The binder covers a surface of strands and adjoining loops on a TF-B3 domain-containing protein from Malvoideae, where phenylalanines and prolines lie among charged and polar side chains. The sequence shown may be a single domain of that protein.

Target sequence: MSMISKQLTKSDIEKSLLMPTDSFGTFPVPFEGDPFFNVTAVDGTGKAWDFPCFVQPSEGIVSVGWLRFLSGKDVRAGDTVFLHRKPMDDGGGDLTASAKLKIEVKRKIRLMGEDIWAVLQ

Starting antibody Fv, with heavy and light variable domains: VH: QVQLVQSGAEVKKPGASVKVSCKASGYEILFSPIHWVRQAPGQGLEWVGWILFFPDETFYAQKFRGRVTMTRDTSISTAYMELSRLRSDDTAVYYCARGYFRRIGGPPGDYPWGRGTLVTVSS VL: QAVLTQPPSVSGAPGQRVTISCTGSSSNIGAKLSVHWYQQLPGTAPKLLIYENNKRPSGVPDRFSGSKSGTSASLAITGLQAEDEADYYCQSYESNGRDVVFGGGTQLTVL

Here is the predicted structure of the unmutated complex.
């Protein structure tokens, strides 16, 4: 599975995003050396973001410092963050997969009797 | 150029409190841990705790819990350490330092220490 | 009493090789936690010398090297020079990912 989602709590939007340590999939085990590390993710506009992270191993979670990313996006508790990882396709048949993490926050809205996802930008 | 500039030396009596400041240059240093480490005269390094600016979290060495408080003011890029109920064995140079953190795909960073703040506790 | 154990002093003549040990436990170095080394020249603040067990920051000569095995780490200095006379500290983390631990420090004397 290369995609995960989390419905955001008030704490996630006011303090830090809390993710299970196994949510990042093929991510190097961050605390297998140092508890502090940075994660790079690209948003829907193509902008890259660096997120400081800290492992809380007794709870099996990673704390992600993402408040700068939320600035100006009107994100609220109940909105959903989507993280997914795609292998980079360079078109040359090179099998060296260099996955980029993509980050988006979406809100479920009801339109004409159907639920759709609106990307918050 | 990342730098950490600390407040000046302090002389205190037993039972008082001291608050040391550590001003960081550069916006990027605010996304790394700031550690406080002390060194008594002729002794080794002793870790006091760390503070993160983003997210806003702190963690203190067991020995100092209940006496130390670390705070920050992001508007002026400054971390603070306050140590209360001082005793003579708290006499030390108190350093702030940018803690190491792993960088994936980036160049090696700078991890400076402040020059230290001498706190002397004497009656 | 430091959590990580280092010899209190080592000495060497110019040109020689010296090593400084750093002994931890299964709850720190033995739990796959990284070891960093700091150099403290007389009258100055410490400076990062080795990070992530064996990597050197820019400006640190390649005659400084680090290694880690089991519950212990080692700093090696080859081609010893007078300017290497300093205190050296190893540093790691406890397995809780939050506590930082230092060695007691090693005073290196160049004879």
């Amino acid at each position: 599975m290369s995609m995960i989602s989390k419905q955001l709590t008030k704490s996630d939007i006011e303090k830090s995003l809390l993710m299970p340590t196994d949510s990042f999939g093929t991510f190097p085990v961050p605390f297998e050396g140092d508890p502090f590390f940075n994660v790079t993710a690209v948003d829907g506009t193509g902008k890259a973001w660096d997120f400081p992270c800290f492992v809380q191993p007794s709870e099996g979670i990673v704390s992600v410092g993402w408040l700068r990313f939320l600035s100006g996006k009107d994100v609220r508790a109940g909105d959903t963050v989507f993280l997914h990882r795609k292998p980079m396709d360079d078109g040359g048949g090179d099998l060296t997969a260099s996955a980029k993490l993509k980050i988006e926050v979406k809100r479920k809205i009801r339109l004409m009797g159907e639920d759709i996802w609106a990307v918050l930008q | 150029q990342v730098q950490l500039v600390q407040s000046g030396a302090e002389v205190k009596k037993p039972g008082a409190s001291v608050k040391v400041s550590c001003k960081a240059s550069g916006y990027e240093i605010l996304f790394s841990p700031i550690h406080w480490v002390r060194q008594a005269p002729g002794q080794g390094l002793e870790w006091v705790g760390w503070i993160l600016f983003f997210p806003d979290e702190t963690f203190y060495a067991q020995k100092f819990r209940g006496r130390v408080t670390m705070t920050r003011d992001t508007s002026i890029s400054t971390a603070y350490m306050e140590l209360s109920r001082l005793r003579s064995d708290d006499t030390a140079v108190y350093y702030c330092a940018r803690g190491y953190f792993r960088r994936i795909g980036g160049p090696p960073g700078d991890y400076p220490w402040g020059r230290g703040t001498l706190v002397t506790v004497s009656s | 009493q430091a959590v990580l154990t280092q010899p209190p002093s080592v000495s060497g003549a110019p040109g020689q090789r010296v090593t400084i040990s750093c002994t931890g436990s299964s709850s720190n170095i033995g739990a796959k936690l990284s070891v960093h080394w700091y150099q403290q020249l007389p009258g100055t603040a410490p400076k990062l010398l080795i990070y992530e067990n064996n990597k050197r920051p820019s400006g640190v000569p390649d005659r400084f090297s680090g290694s880690k095995s089991g519950t212990s780490a080692s700093l090696a200095i080859t081609g010893l020079q007078a300017e290497d006379e300093a205190d050296y500290y190893c540093q790691s983390y406890e397995s809780n990912g939050r506590d930082v631990v230092f060695g007691g420090g090693t005073q290196l004397t160049v004879l």

Binder residues carry the prefix H: or L: for the heavy or light chain, and residues without a prefix belong to the target. Numbering is sequential along each chain and follows no antibody scheme. All structures and binding effects described here are computed, and none has been measured.

In the starting design, which is the first lead, H:Trp50 and H:Leu52 lie against Phe36 and Phe54, while H:Arg102 makes backbone hydrogen bonds with Phe36 and Asn38. The light chain meets the loop from Glu32 to Pro35.

The first variant carries H:Phe31Leu in CDR-H1, and it outperforms the starting design in silico. The phenylalanine rests against Pro52 and Arg68, whereas leucine keeps Pro52 and exchanges Arg68 for Asp50. A smaller, more flexible hydrophobic side chain may sit better against this strand. This variant becomes the current lead.

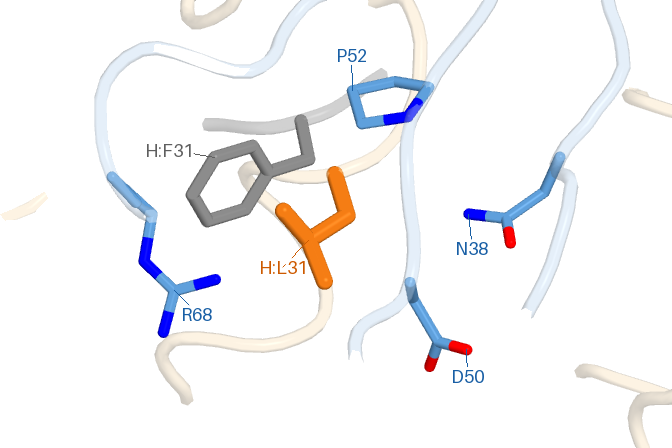
H:Phe31Leu near Asn38, Asp50, Pro52 and Arg68, with the old side chain gray, the new one orange and target residues blue. Each close-up shows one of several predicted models, with close polar atoms joined by dashes; the discussion ignores those that don't recur across predictions.

With H:Phe101Thr in CDR-H3 and L:Arg98Tyr in CDR-L3, the modelled interface improves. Threonine retains Phe36 and Phe37 but gives up Asn38. Where the arginine meets only Phe54, tyrosine also lies against Pro35 and Pro57 and hydrogen bonds to the Val55 backbone, a plausible fit for an aromatic ring with a polar tip. The pose shifts as well: H:Glu28 gains a salt bridge with Arg68, and H:Trp50 leaves Phe36 and Phe54. Neither replacement can be credited alone, and both are carried forward.

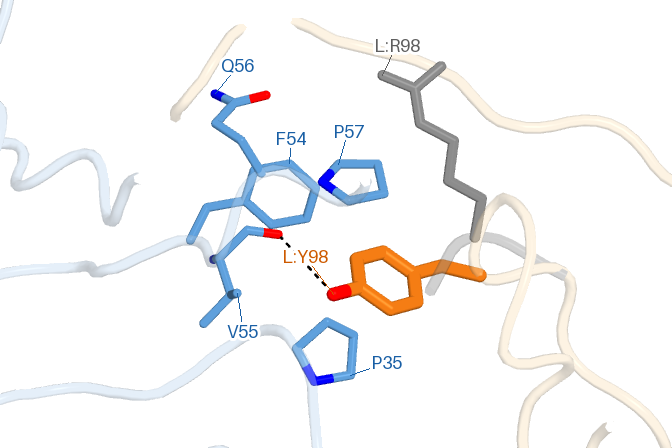
L:Arg98Tyr near Pro35, Phe54, Val55 and Pro57, with the old binder overlaid on the new pose.

L:Ser34His in CDR-L1 is computed to be neutral. Histidine preserves the main-chain hydrogen bond with Gly33 and the hydrogen bond to Asp34. It loses the serine's additional bond to the Gly33 backbone but leans against Asp34, apparently an even exchange. The serine stays.

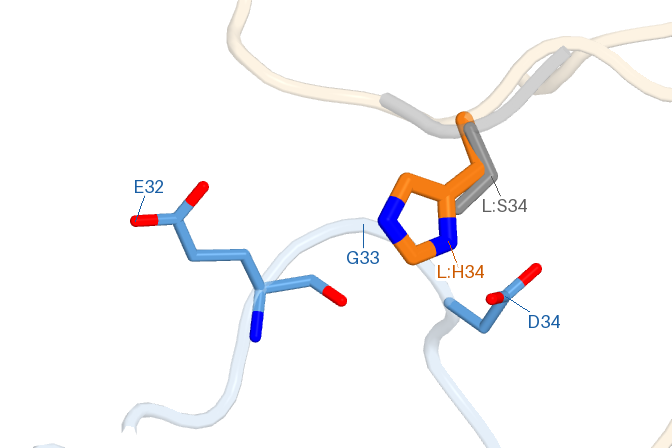
L:Ser34His beside Glu32, Gly33 and Asp34.

L:Lys32Ser, also in CDR-L1, performs about as well as the current lead in silico. Lysine lies along Glu32 and shares a backbone hydrogen bond with Gly33, while serine only grazes Gly33. Those lysine contacts seem to contribute little, and the replacement is not kept.

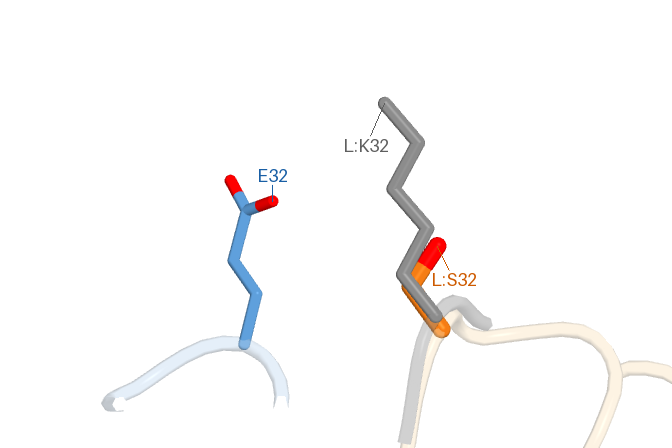
L:Lys32Ser beside Glu32.

The pairing of H:Leu31Val in CDR-H1 with H:Phe54Leu in CDR-H2 is computed to be unfavorable. Valine keeps a backbone hydrogen bond to Asn38 but loses the packing against Asn38, Asp50 and Pro52. H:Phe54 spans Ser16, Pro52 and Ser63 through Gly65, whereas its replacement sits toward Gly65, Leu67 and Arg68. Both smaller side chains thus withdraw from Pro52, which may explain the decline, although their effects cannot be separated. Neither is adopted.

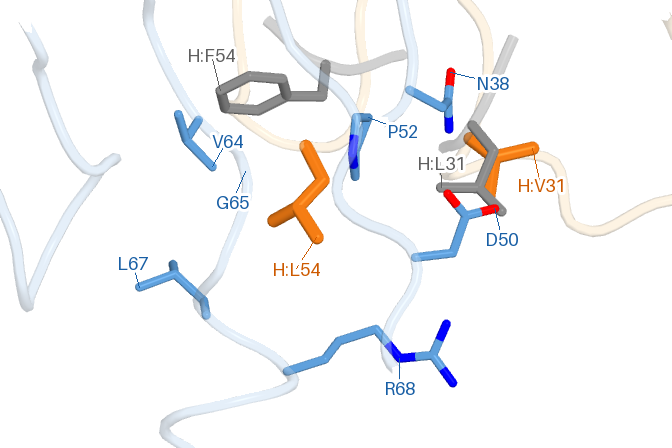
H:Phe54Leu and H:Leu31Val with Asn38, Asp50, Pro52, Gly65, Leu67 and Arg68.

H:Arg103Lys in CDR-H3 leaves the modelled interface about as good as before. Arginine hydrogen bonds to Thr40 and forms a salt bridge with Asp50, while lysine, despite its matching charge, merely brushes Asn38. Polar contacts must repay the cost of displacing water, so their net value here may be small. The arginine remains.

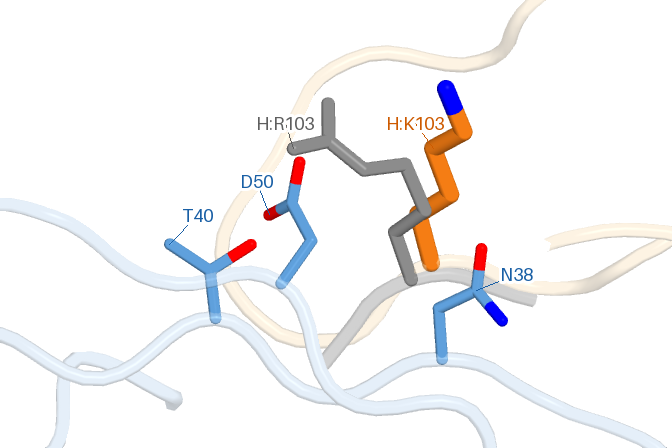
H:Arg103Lys near Asn38, Thr40 and Asp50.

A variant with H:Ser32Glu in CDR-H1 and L:Ser34Thr in CDR-L1 underperforms in silico by a wide margin. H:Ser32 has only a glancing contact with Phe36. The glutamate hydrogen bonds to Asn38, but neighboring H:Leu31 loses its own hold on that residue. In the light chain, threonine keeps the bond to Asp34 and forfeits those to Gly33. A charge crowded into the interface or a branched side chain against the loop could be responsible, and both replacements are dropped.

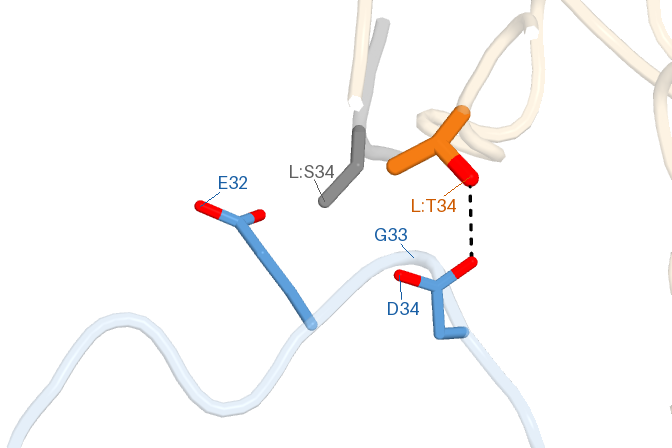
L:Ser34Thr beside Glu32, Gly33 and Asp34.

Together, H:Leu30Asp in CDR-H1 and H:Arg103Ser in CDR-H3 are computed to be neutral. The leucine hardly engages the target, whereas aspartate forms a salt bridge with Arg68. Serine meanwhile gives up the arginine's links to Thr40 and Asp50. The gain and loss may cancel, or both may be minor, and the current lead stands.

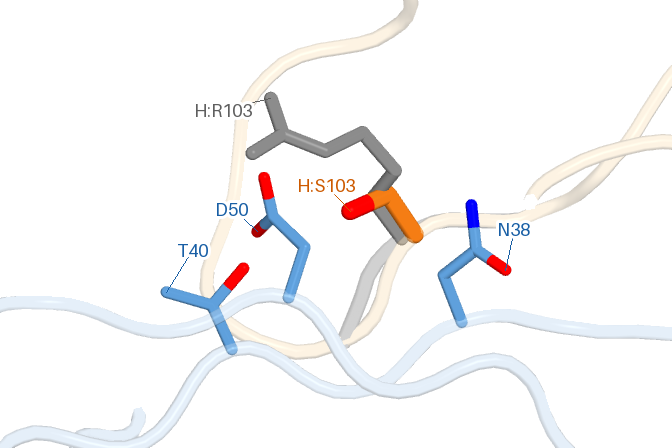
H:Arg103Ser near Asn38, Thr40 and Asp50.

H:Leu30Trp in CDR-H1 roughly matches the current lead in silico. The large indole settles against Pro52 and Arg68, which leucine only skims, but H:Glu28 loses its salt bridge and packing with Arg68. One way of engaging this arginine appears to substitute for another. The leucine is retained.

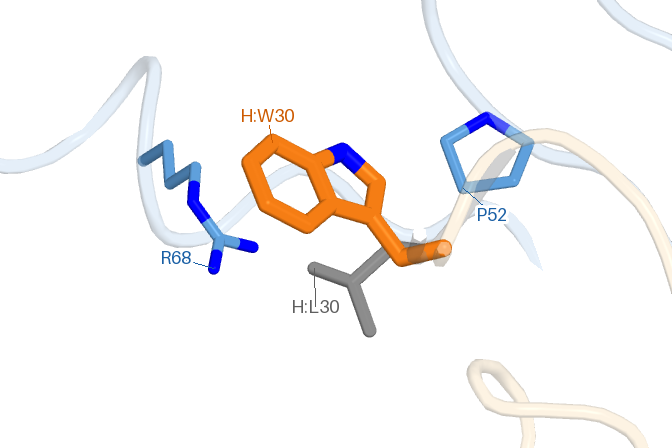
H:Leu30Trp beside Pro52 and Arg68.

With L:His36Asn in CDR-L1, the modelled interface neither improves nor deteriorates appreciably. Histidine hydrogen bonds to Asp34, while asparagine finds no lasting partner, and L:Ser34 loses contacts with Gly33. However, L:Glu52 no longer sits close to the like-charged Asp34, and that relief might offset the losses. The histidine stays.

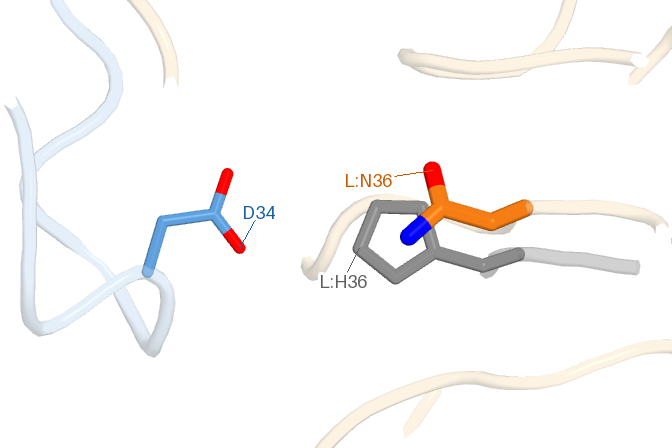
L:His36Asn near Asp34.

H:Pro55Lys in CDR-H2 is computed to be favorable. Proline touches Phe54, whereas lysine lies against Ser63. H:Trp50 moves from Pro35 back onto Phe36 and Phe54, and H:Leu30 reaches Arg68, although H:Phe59 leaves Phe54 and L:Tyr98 leaves Pro35. The lysine forms no salt bridge with the target, so the benefit may come from its reach or from freeing the loop of proline's constraint. This variant becomes the current lead.

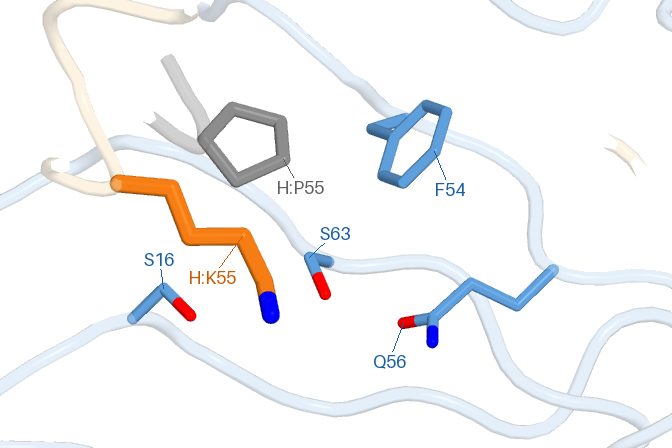
H:Pro55Lys among Ser16, Phe54, Gln56 and Ser63.

When H:Phe54Asn in CDR-H2 is combined with H:Thr101Met in CDR-H3, the modelled interface deteriorates sharply. The phenylalanine covers Pro52 through Phe54 and Ser63 through Gly65, but asparagine turns to Lys15 and hydrogen bonds to Ser16. H:Phe53 takes over part of the vacated patch, while H:Leu31 loses Asn38 and H:Lys55 loses Ser63. Methionine keeps the threonine's contacts and adds Pro52. Loss of the aromatic ring is a plausible cause, though the bulkier methionine could also contribute. Neither is kept.

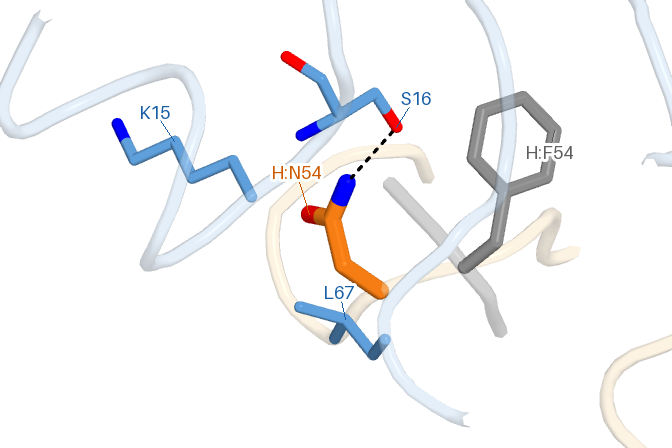
H:Phe54Asn near Lys15, Ser16 and Leu67, with the old binder overlaid on the new pose.

H:Pro33Leu in CDR-H1 with H:Lys55Thr in CDR-H2 is computed to be strongly unfavorable. Leucine meets Phe36 just as proline does, while threonine loses Ser63 and scarcely reaches Ser16. Despite some new contacts elsewhere, H:Leu31 separates from Asn38 and H:Phe54 from the target's Phe54. The proline may help shape CDR-H1, or the lysine's length may matter, and this variant cannot distinguish the two. The current lead is unchanged.

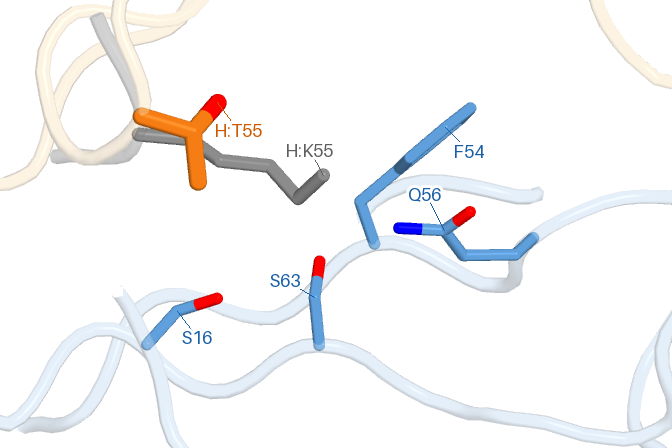
H:Lys55Thr among Ser16, Phe54, Gln56 and Ser63.

The variant carrying H:Phe54Ile in CDR-H2 and L:Tyr93Arg in CDR-L3 greatly underperforms in silico. Isoleucine retains only Pro52 from the phenylalanine's broad footprint, and nearby H:Trp50 loses Phe54 and H:Lys55 loses Ser63. Arginine trades the tyrosine's packing against Asp34 and Pro35 for a salt bridge with Asp34. The new charge pair seems unable to make up for the lost aromatic packing, though either replacement could dominate. Both are set aside.

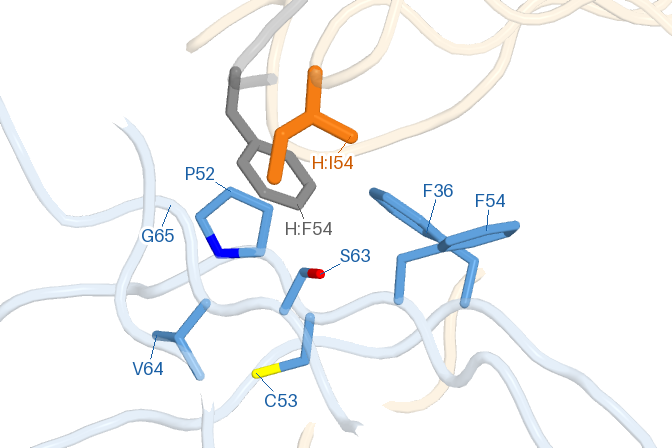
H:Phe54Ile with Phe36, Pro52 through Phe54, and Ser63 through Gly65.

L:Lys32Glu in CDR-L1 and L:Gly97Met in CDR-L3 are jointly computed to be neutral. The charge reversal removes the salt bridge with Glu32. Methionine reaches Phe31, Pro35 and Pro57 from a position where glycine makes only faint contact. Added hydrophobic packing may balance the lost charge pair, or neither may matter much. The pair is not carried forward.

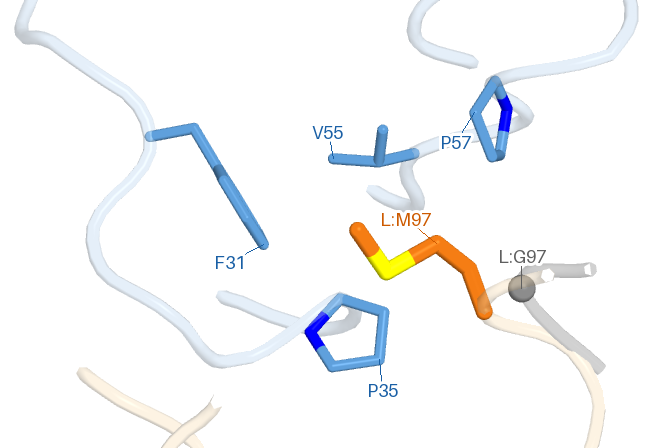
L:Gly97Met near Phe31, Pro35, Val55 and Pro57.

L:Tyr98Ser in CDR-L3 is about level with the current lead in silico. Tyrosine rests on Phe54 and hydrogen bonds to Gln56, whereas serine makes no consistent contact. H:Arg102 also loses its backbone bond with Phe36. H:Phe59 moves onto Phe54 and H:Phe54 onto Phe36, which may compensate. The tyrosine stays, though it appears dispensable in this setting.

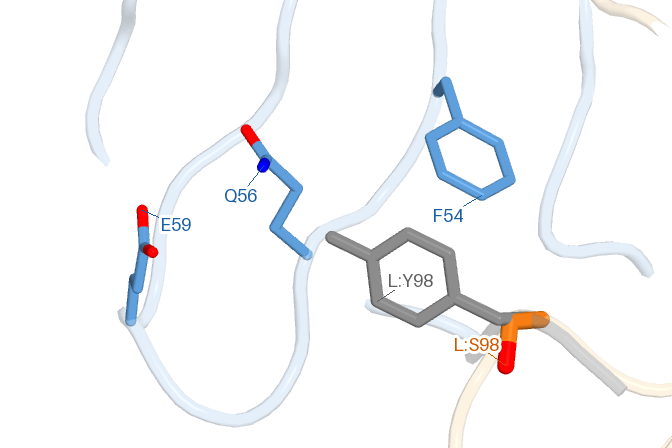
L:Tyr98Ser near Phe54, Gln56 and Glu59.

With H:Glu28Asp in CDR-H1, the modelled interface holds steady. The shorter aspartate keeps the salt bridge with Arg68 but no longer lies along its side chain, suggesting that this packing adds little. The glutamate is retained.

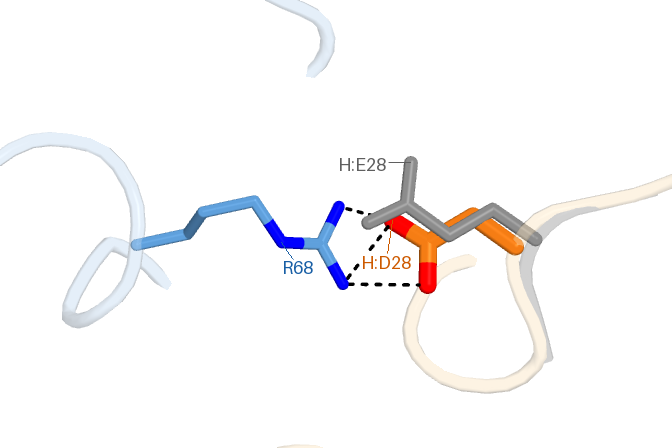
H:Glu28Asp beside Arg68.

The best design overall carries H:Phe31Leu, H:Pro55Lys, H:Phe101Thr and L:Arg98Tyr. It far outperforms the starting design in silico, and its interface is predicted with confidence.

Final sequence: VH: QVQLVQSGAEVKKPGASVKVSCKASGYEILLSPIHWVRQAPGQGLEWVGWILFFKDETFYAQKFRGRVTMTRDTSISTAYMELSRLRSDDTAVYYCARGYTRRIGGPPGDYPWGRGTLVTVSS VL: QAVLTQPPSVSGAPGQRVTISCTGSSSNIGAKLSVHWYQQLPGTAPKLLIYENNKRPSGVPDRFSGSKSGTSASLAITGLQAEDEADYYCQSYESNGYDVVFGGGTQLTVL

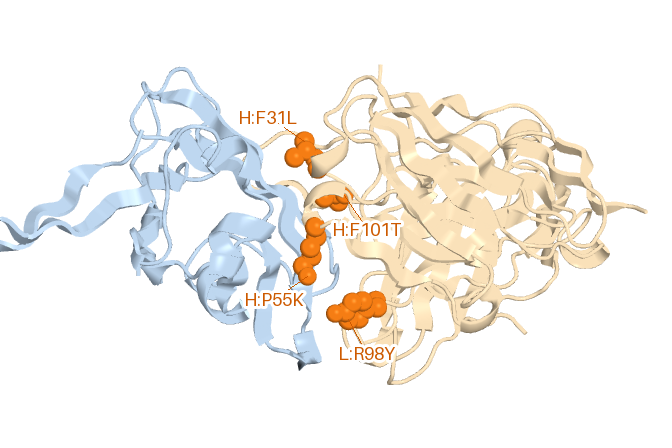
The whole final complex, with the target pale blue, the binder pale orange and side chains that differ from the start as orange spheres.

On this target, the predictions favor hydrophobic coverage of the strand surface around Phe36, Pro52 and Phe54. H:Phe54 spreads an aromatic ring from Pro52 across to Gly65, with H:Trp50 and H:Leu52 alongside. Every variant that replaces this ring fares worse, although each also carries a second change. The clearest individual preferences are leucine over phenylalanine at H:31 and lysine over proline at H:55. Threonine at H:101 and tyrosine at L:98 are supported only as a pair, and serine serves about as well at L:98.

Around that core, the favored design pairs the backbone of H:Arg102 and H:Ile104 with the strand from Phe36 to Thr40, and holds the loop from Gly33 to Pro35 with L:Ser34 and L:Tyr93. At L:34, serine and histidine both preserve the main-chain bond to Gly33 and perform alike. H:28, H:30, H:103, L:32, L:36 and L:97 tolerate the replacements tried, with no clear predicted gain from extra contacts or cost from lost salt bridges.

The predictions argue against shrinking H:Phe54 or making it polar, and against changes that pull H:Leu31 away from Asn38. Valine at H:31, glutamate at H:32, leucine at H:33, threonine at H:55 or L:34, methionine at H:101 and arginine at L:93 also call for caution, since each appears only in an unfavorable pair. Overall, they favor preserving aromatic packing and backbone hydrogen bonds over adding charge pairs.